# A helical minibinder for a restriction endonuclease subunit S

The starting design was a 93-residue helical minibinder, set against restriction endonuclease subunit S from Macrococcus canis, or possibly just one domain of it. Every structure and every effect on binding described here was inferred by computation, not observed.

Target sequence: MQRLDKVATISRAKKGKVYAAGTIIIQISASKGQYFILEEDSEVETKYATVNANEDVYPMYLYTVIGLAMDKFMNRLSTGINIQIDTLGEMEVDIRHDYDKQKDIAELVKRLEWQEKRIERAIKKMEDFKKYNLDGMFV

Starting design: SPAILAAQAAGRERTIRAIERVLDRVPRESGDAEVADSIVRKIRSILRGEQYLAELTPGDEESQAEVLSGLRTLQEKAETALRLYKGKAAENR

This is the structural model for those sequences.
Amino acid sequence: MQRLDKVATISRAKKGKVYAAGTIIIQISASKGQYFILEEDSEVETKYATVNANEDVYPMYLYTVIGLAMDKFMNRLSTGINIQIDTLGEMEVDIRHDYDKQKDIAELVKRLEWQEKRIERAIKKMEDFKKYNLDGMFV
Amino acid sequence: SPAILAAQAAGRERTIRAIERVLDRVPRESGDAEVADSIVRKIRSILRGEQYLAELTPGDEESQAEVLSGLRTLQEKAETALRLYKGKAAENR
């Protein structure tokens, strides 16, 4: 187990700043532990922290490991709906593999996440379609 | 709508191939029980989503039953493979 701040650089998102693809985004204001990783260069809201993995840590692997640690981390916070950057840095993450293995694991997870997103969008589309047909005349 | 059915069938085939590829590689690549658990949970979620999507989609009952049966078979295969991997990972701890 290592501290997140030992394997990444953590800062609060700045208005107007563009963050690179691969930056991990964690909600720190009114948080329920929401997090995601940028797939393209983007601005993000100031309610987020930005987490940039160190050079020896593959970003998508760190994202996966943060996901494994998030529930335990959030449970250790009191009713902490606002998370300080220093507190976020104390999250314990389990970095076990060398960089090449990290990439291999990340690729497996990435493939599955792409399918999850596709399925979620397809379900929403079908549910929206169903709402327009209240009598069950949907075909 | 034939277009919707075709898109869902194509998407489902991509999902099946993605899961099969992952199942072939998890024993070799993970080596970590927590990562394996994460992968198992994602596969379960994906297959449940495909099953629900199939149930939401209009079509003849025979075709729908074939899709659901195939997804159930894949889910059983996935659970078996991951159970064996989790047993192996625990022995290595």
């Amino acid at each position: 187990m290592q501290r997140l701040d030992k394997v990444a650089t953590i800062s609060r998102a700045k208005k107007g700043k563009v963050y690179a693809a691969g930056t991990i985004i964690i909600q720190i204001s009114a948080s329920k532990g929401q997090y995601f990783i940028l797939e393209e260069d983007s601005e993000v809201e100031t309610k987020y922290a930005t987490v940039n993995a160190n050079e020896d840590v593959y970003p998508m692997y760190l994202y996966t490991v943060i996901g494994l640690a998030m529930d335990k981390f959030m449970n250790r916070l009191s009713t902490g709906i606002n998370i300080q950057i220093d507190t976020l840095g104390e999250m314990e993450v389990d970095i076990r593999h060398d960089y090449d293995k990290q990439k291999d694991i990340a690729e497996l997870v990435k493939r599955l996440e792409w399918q999850e997103k596709r399925i979620e969008r397809a379900i929403k589309k079908m549910e929206d379609f169903k709402k327009y047909n209240l009598d069950g005349m949907f075909v | 709508s034939p277009a919707i059915l075709a898109a869902q069938a194509a998407g489902r085939e991509r999902t099946i191939r993605a899961i099969e590829r992952v199942l072939d590689r998890v024993p070799r690549e993970s080596g970590d029980a927590e990562v394996a658990d994460s992968i198992v949970r994602k596969i379960r979620s994906i297959l449940r989503g495909e099953q629900y999507l199939a149930e939401l989609t209009p079509g003849d009952e025979e075709s729908q039953a074939e899709v659901l049966s195939g997804l159930r078979t894949l889910q059983e295969k996935a659970e078996t493979a991951l159970r064996l991997y989790k047993g192996k990972a625990a022995e290595n701890r």

The binder's first two helices lay along a long target helix. From helix 1, Thr15 hydrogen-bonded to the target's Gln115 and Arg118, and Val22 touched its Leu112. Helix 2 followed a hydrophobic stripe on the target, formed by Val109, Leu112, Ile119, Ala122, Ile123 and Met126. Between the two binder helices, a loop met the target's Arg96.

A script chose the changes, and each step was compared with the incumbent, the best design up to that point.

## Helix 2 and the loop before it

The first step was Asp32Thr/Lys42Tyr. Asp32 had formed a salt bridge with the target's Arg96, while Lys42 lay across the target's Val109 and Leu112 and paired with its Glu113 and Glu116. The variant ranked far lower and could not be placed reliably on the target. Removing charges from both sites may have cost it its anchorage.

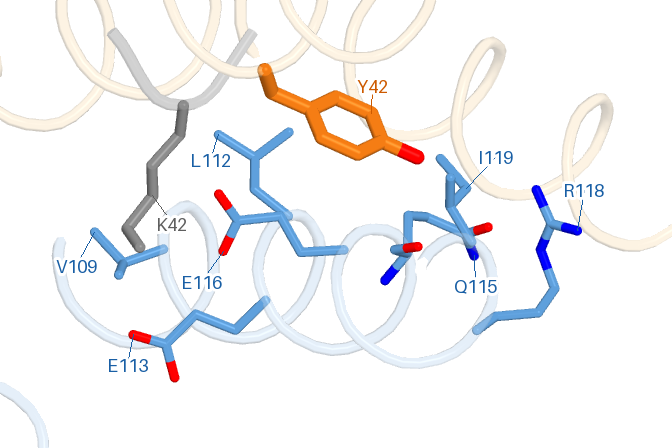
Lys42Tyr laid onto the earlier pose near the target's Leu112, Glu113 and Glu116, with the old side chain gray, the new one orange and target residues blue. Dashes in these pictures mark polar contacts in a single prediction; the description keeps to bonds found in a majority of the models.

Next came Lys42Gln/Ser45Gly, replacing the same lysine and a serine that only grazed the target's Glu116. Predicted affinity fell sharply. The binder shifted, and neither new residue held a lasting contact. The lost salt bridges may have mattered in this arrangement, as may glycine's tendency to loosen a helix.

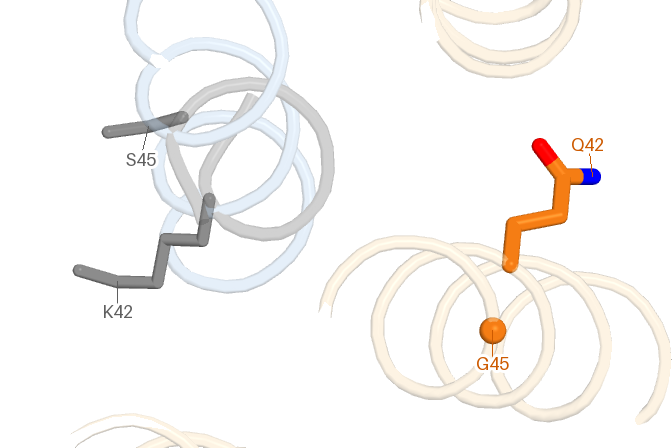
Lys42Gln/Ser45Gly, with the old binder laid onto the new pose and no target residue near enough to draw.

Val22Phe/Asp32Glu/Ile39Phe lengthened the aspartate paired with the target's Arg96 and enlarged side chains resting on its Leu112 and Val109. This was far inferior by the score, and no dependable pose emerged. The charge had been kept, so crowding by the rings was one plausible explanation.

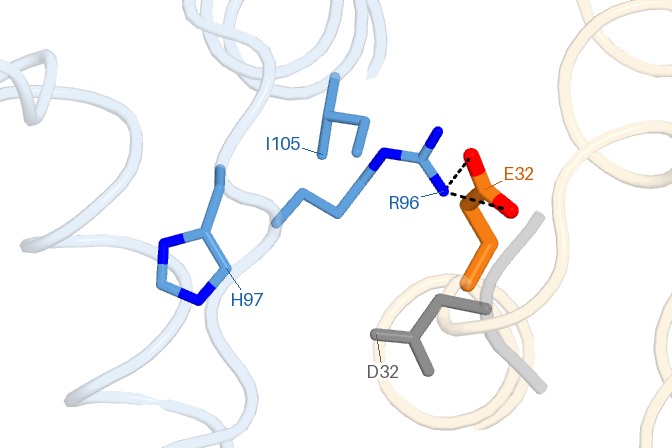
Asp32Glu beside the target's Arg96, His97 and Ile105.

## Helix 3 and its neighbors

Lys77Asn/Tyr85Phe altered two helix 3 residues that had no consistent contact with the target. The design was predicted to bind much more tightly and became the incumbent. The pose moved: Asn77 lay against the target's Leu108 and Leu112 and hydrogen-bonded to its Arg111 and Gln115, while Phe85 settled on its Ile105. In helix 1, Thr15 and Val22 lost their contacts.

Helix 3 had joined the interface. Removing a positive charge probably eased the approach to the target's Arg111, and removing a hydroxyl may have suited the nonpolar Ile105, but the two changes could not be credited separately.

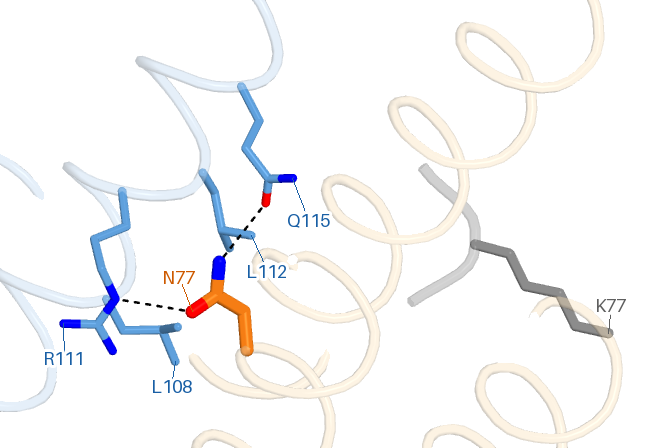
Lys77Asn with the target's Leu108, Arg111, Leu112 and Gln115, the old binder laid onto the new pose.

Lys42Leu/Asn77Tyr replaced that asparagine, along with the lysine that now touched the target's Leu112 and paired with its Glu116. The ranking was essentially unchanged, so the incumbent stayed. Both new residues kept the packing but gave up the polar bonds. In this pose, added nonpolar surface may have compensated, and the charge at binder position 42 appeared dispensable.

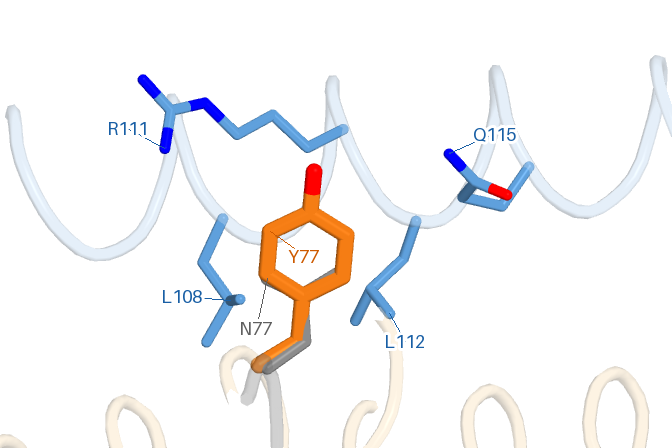
Asn77Tyr among the target's Leu108, Arg111, Leu112 and Gln115.

Then came Ile46Met/Tyr52Ile/Leu74Gln. Ile46 had nestled among the target's Leu112, Gln115, Glu116 and Ile119, Tyr52 had covered its Ile123, and Leu74 had brushed its Leu112 and Gln115. Predicted affinity held level. Met46 and Ile52 kept the same partners, and Gln74 hydrogen-bonded to the target's Gln115. That gain was perhaps offset by losses elsewhere, including Glu50's salt bridge to the target's Arg118.

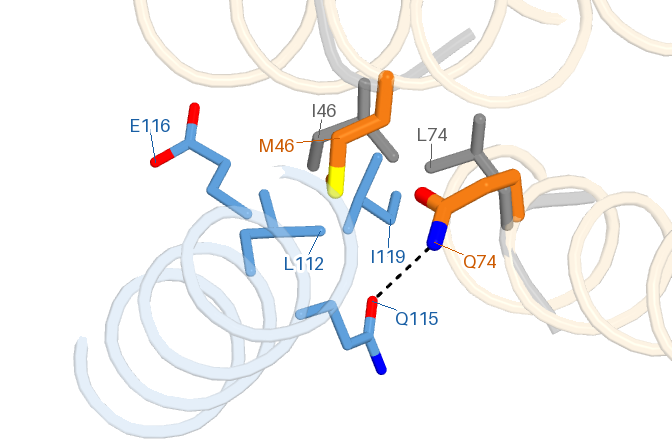
Ile46Met/Leu74Gln facing the target's Leu112, Gln115, Glu116 and Ile119.

In Glu50Met/Ala81Phe, the glutamate had paired with the target's Arg118 and touched its Ile119, while the alanine had hardly reached its Leu108. The variant ranked alongside the incumbent. Met50 still touched that isoleucine and Phe81 now lay on the leucine, so extra packing may have balanced the missing salt bridge.

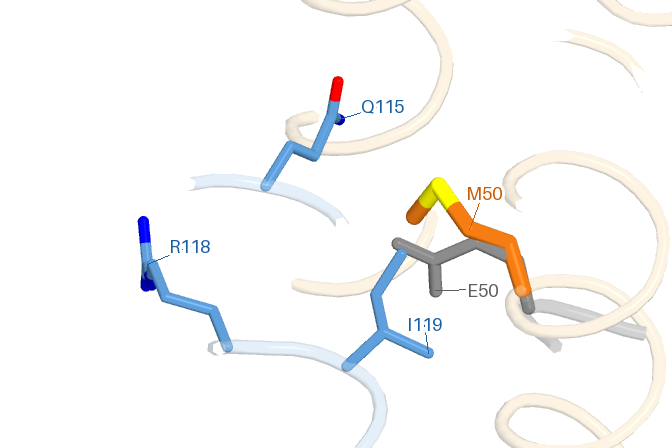
Glu50Met near the target's Gln115, Arg118 and Ile119.

## Helices 2 and 4

Ile39Leu/Lys88Arg changed an isoleucine resting on the target's Leu108 and Val109, and a helix 4 lysine close to its similarly charged Arg96. The two designs were comparable by the score. Leu39 retained only the valine contact, and Arg88 skimmed the target's Lys101. Both changes preserved the original chemistry, which probably explained the indifference.

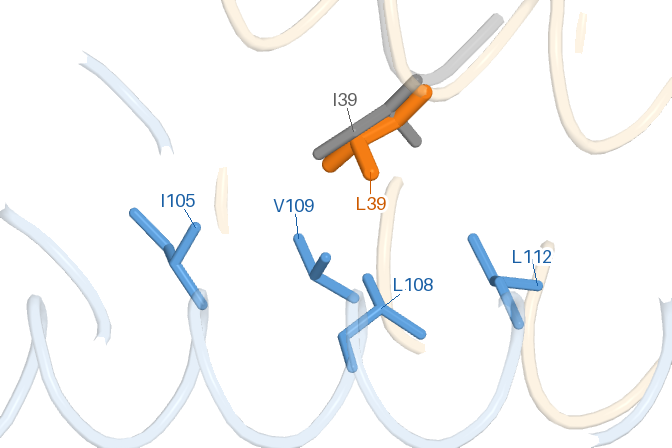
Ile39Leu beside the target's Ile105, Leu108, Val109 and Leu112.

Ser38Phe/Gly49Ser/Lys88Glu changed the same lysine, a serine touching the target's Leu68, and a glycine just within reach of its Ile119 and Ile123. Predicted affinity rose, and this became the incumbent. Phe38 spread across the target's Thr64, Leu68 and Val109, and Ser49 met its Ile119. Glu88 formed a salt bridge with the target's Lys101 and a hydrogen bond with its His97. Covering a nonpolar patch and turning repulsion into attraction were both plausible contributors, though neither was tested alone.

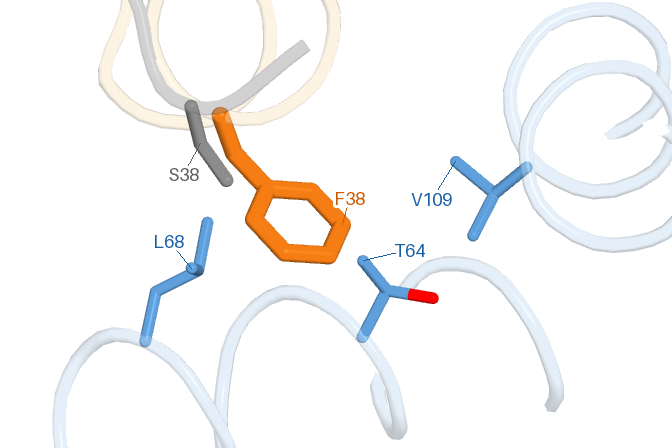
Ser38Phe against the target's Thr64, Leu68 and Val109.

## Around the target's Arg96 and Leu112

Ala33Phe/Ile43Val/Asn77Val replaced an alanine against the target's Arg96, an isoleucine on its Leu112, and the asparagine bonded to its Arg111 and Gln115. The variant ranked lower. Phe33 found no stable partner, and both valines touched the target's Leu112, but the hydrogen bonds from position 77 were gone. Tyrosine had been tolerated there without them, so valine's smaller surface or the loosened loop contact may have contributed.

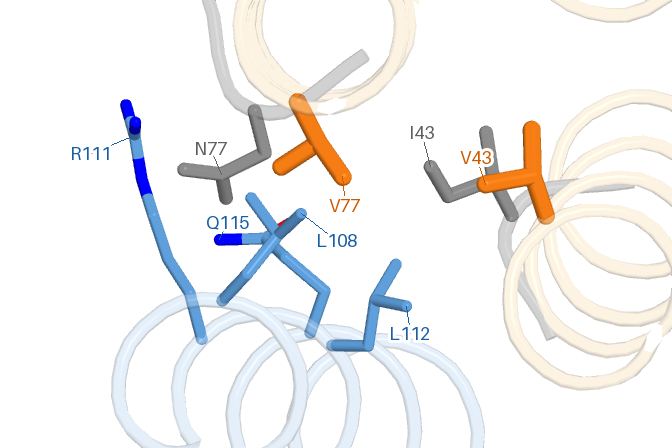
Asn77Val/Ile43Val with the target's Leu108, Arg111, Leu112 and Gln115.

The next step was Asp32Gln/Ile46Met/Thr73Tyr. Asp32 now held the target's Arg96 through a backbone hydrogen bond, Ile46 touched its Leu112, Gln115 and Glu116, and Thr73 leaned on its Gln115. Predicted binding was about as strong as before. Gln32 made only glancing contacts, while Met46 reached the target's Ile119 and Tyr73 its Arg111. Ser49 and Leu53 lost touch with that isoleucine, suggesting that packing had merely been redistributed.

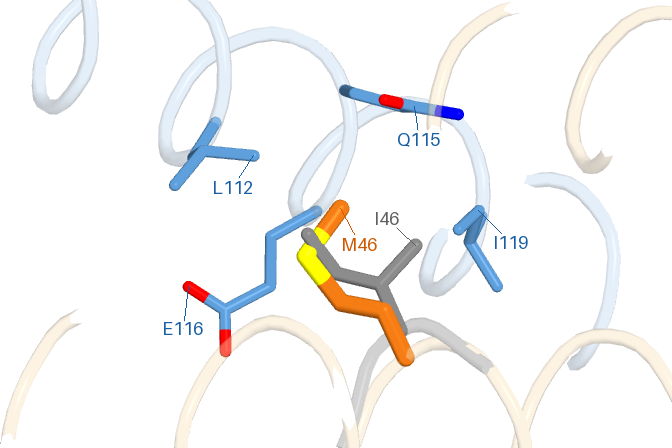
Ile46Met among the target's Leu112, Gln115, Glu116 and Ile119.

Ser49Phe/Leu56Tyr/Asn77Trp put rings in place of the serine on the target's Ile119, the leucine on its Met126, and the asparagine over its Leu108 and Leu112. The design was predicted to bind more weakly. Yet Phe49 reached from the target's Glu116 to its Ile123, Tyr56 added a backbone hydrogen bond to its Lys130, and Trp77 kept the bond to its Gln115. These contacts did not explain the decline, although losses elsewhere, such as Leu53's contact with the target's Ala122, hinted that the bulk disturbed the fit.

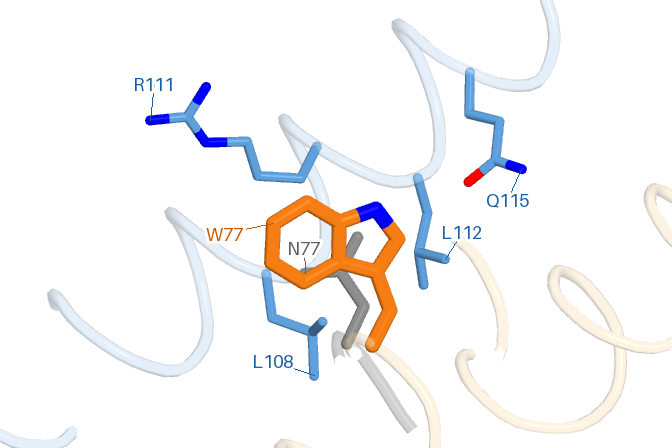
Asn77Trp beside the target's Leu108, Arg111, Leu112 and Gln115.

Ala33Ser/Lys42Arg/Asn77Glu revisited the binder residues facing the target's Arg96, Glu116 and Arg111, respectively. The ranking held steady. Ser33 stayed against the arginine, Arg42 kept the salt bridge, and Glu77 lay on the target's Leu108 and Leu112 without the earlier hydrogen bonds. Enough of each role apparently survived.

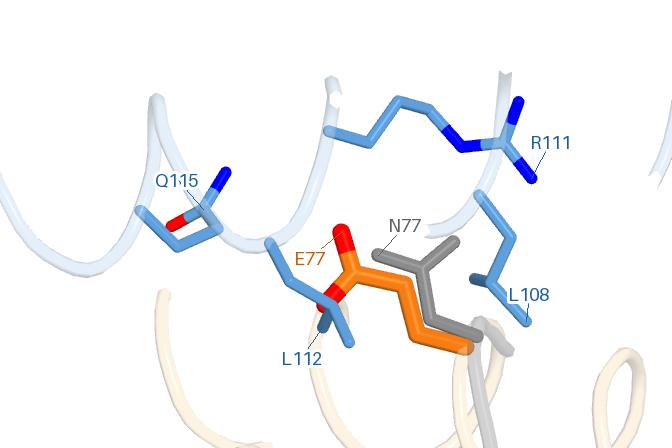
Asn77Glu near the target's Leu108, Arg111, Leu112 and Gln115.

Ala33Asn/Leu84Met changed the alanine by the target's Arg96 and a leucine touching its Lys101, Asp104 and Ile105. Predicted affinity barely moved. Asn33 hydrogen-bonded to the arginine, but Met84 lost the lysine and Glu88 let go of the target's His97, possibly an even trade.

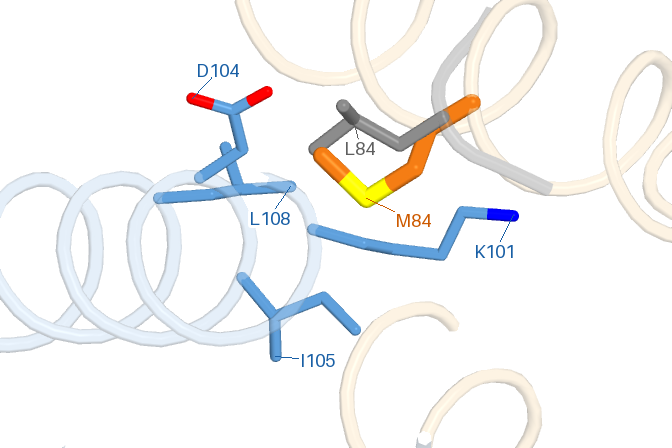
Leu84Met with the target's Lys101, Asp104, Ile105 and Leu108.

Asp32Glu/Ile39Glu/Ile43Leu altered the loop residue bonded to the target's Arg96 and the isoleucines covering its Leu108, Val109 and Leu112. The result was far inferior by the score, with no trustworthy placement. Burying the charge of Glu39 against hydrophobic residues was a likely cause. However, Asp32Glu had also appeared in an earlier variant that lost its pose, so it could not be cleared.

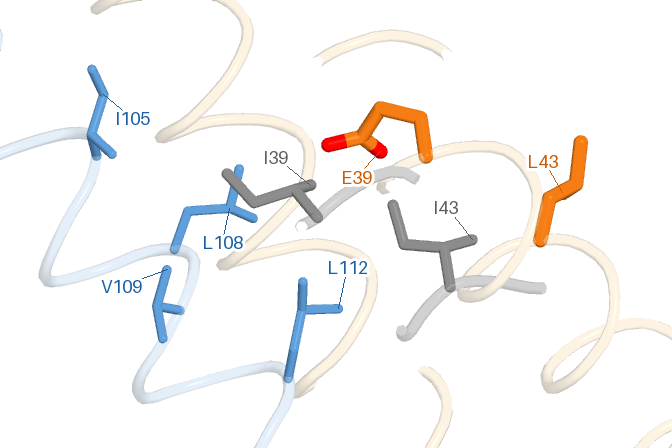
Ile39Glu/Ile43Leu laid onto the earlier pose, by the target's Ile105, Leu108, Val109 and Leu112.

## The polar margins

In Gly31Glu/Glu34Tyr/Asn77Glu, the glycine had made a backbone hydrogen bond to the target's Arg96, and the asparagine had bonded to its Arg111 and Gln115. Glu34 had made a backbone bond to the target's Asp94 despite their like charges. The variant ranked level with the incumbent. Glu31 had no lasting contact, Tyr34 lay on the target's Arg96, and Glu77 paired with its Arg111. Better charge matching may have offset the lost hydrogen bonds.

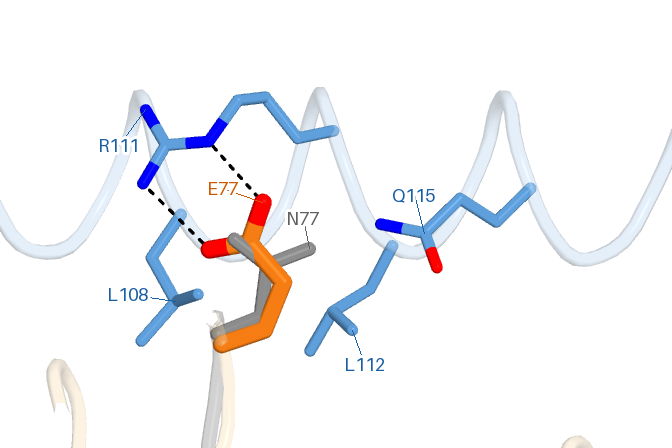
Asn77Glu facing the target's Arg111, with its Leu108, Leu112 and Gln115 nearby.

Glu34Tyr/Gly70Tyr replaced the same glutamate beside the target's Asp94, and a glycine whose backbone bonded to its Gln115. Predicted affinity fell. Tyr34 now touched the target's Met1, while Tyr70 kept the backbone bond and reached its Arg118 and Ile119. The added packing offered no clear explanation. Since Glu34Tyr had just been tolerated in other company, suspicion leaned toward the ring at position 70.

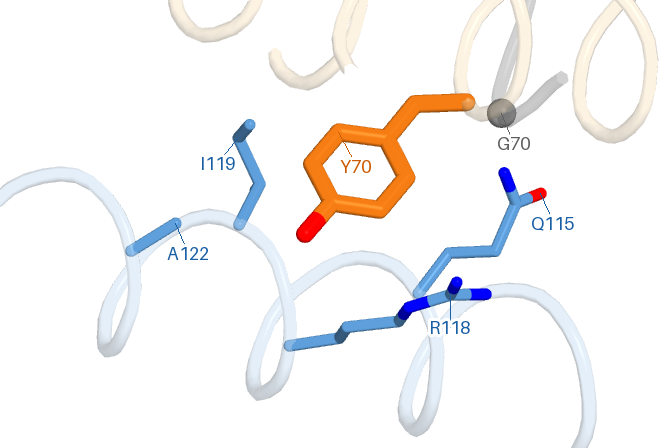
Gly70Tyr near the target's Gln115, Arg118, Ile119 and Ala122.

Ala33Asn/Ser45Lys/Thr80Asp changed the alanine on the target's Arg96, a serine with no regular partner, and a threonine grazing its Leu108 and Arg111. Predicted binding was much the same. Asn33 stayed against the arginine, while Lys45 and Asp80 formed salt bridges with the target's Glu116 and Arg111, respectively. Such pairs at an exposed edge may barely repay the water they displace.

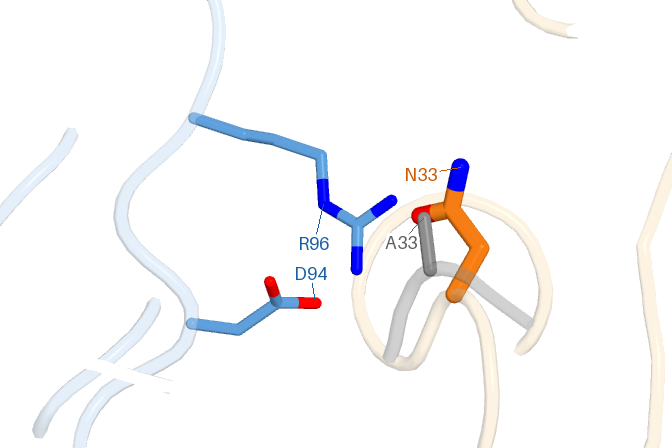
Ala33Asn beside the target's Asp94 and Arg96.

## What this target wants from a binder

The best design carried Lys77Asn/Tyr85Phe and Ser38Phe/Gly49Ser/Lys88Glu. It ranked far higher than the start, and its interface was predicted with confidence.

Final design: SPAILAAQAAGRERTIRAIERVLDRVPRESGDAEVADFIVRKIRSILRSEQYLAELTPGDEESQAEVLSGLRTLQENAETALRLFKGEAAENR

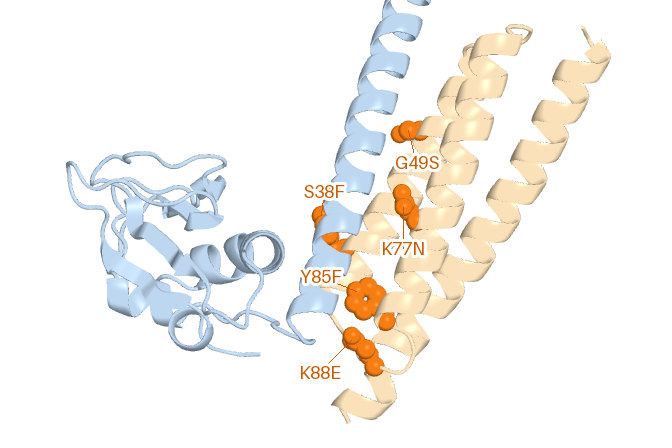
The whole final complex, with the target pale blue, the binder pale orange and side chains that differ from the start as orange spheres.

The predictions favored helices 2 and 3 together covering the target's hydrophobic stripe from Ile105 to Met126. Moderately sized nonpolar side chains suited binder positions 39, 43, 46, 53, 56 and 84. The best design also placed Phe38 by the target's Leu68 and Phe85 on its Ile105, with a small serine at position 49.

Around that core, the predictions favored a glutamate at binder position 88, facing the target's His97 and Lys101, and an asparagine at 77 that could both pack and hydrogen-bond near its Arg111 and Gln115. Tyrosine and glutamate were also tolerated at 77. Lysine, arginine or leucine served at position 42 once helix 3 was engaged, and the loop held the target's Arg96 largely through its backbone.

Because changes came in groups, the warnings remained tentative. The predictions disfavored variants with a charge or ring at binder position 39, glutamate at 32, valine or tryptophan at 77, or large rings at 33, 49, 56 and 70. Extra packing or extra salt bridges at the rim did not reliably raise predicted affinity.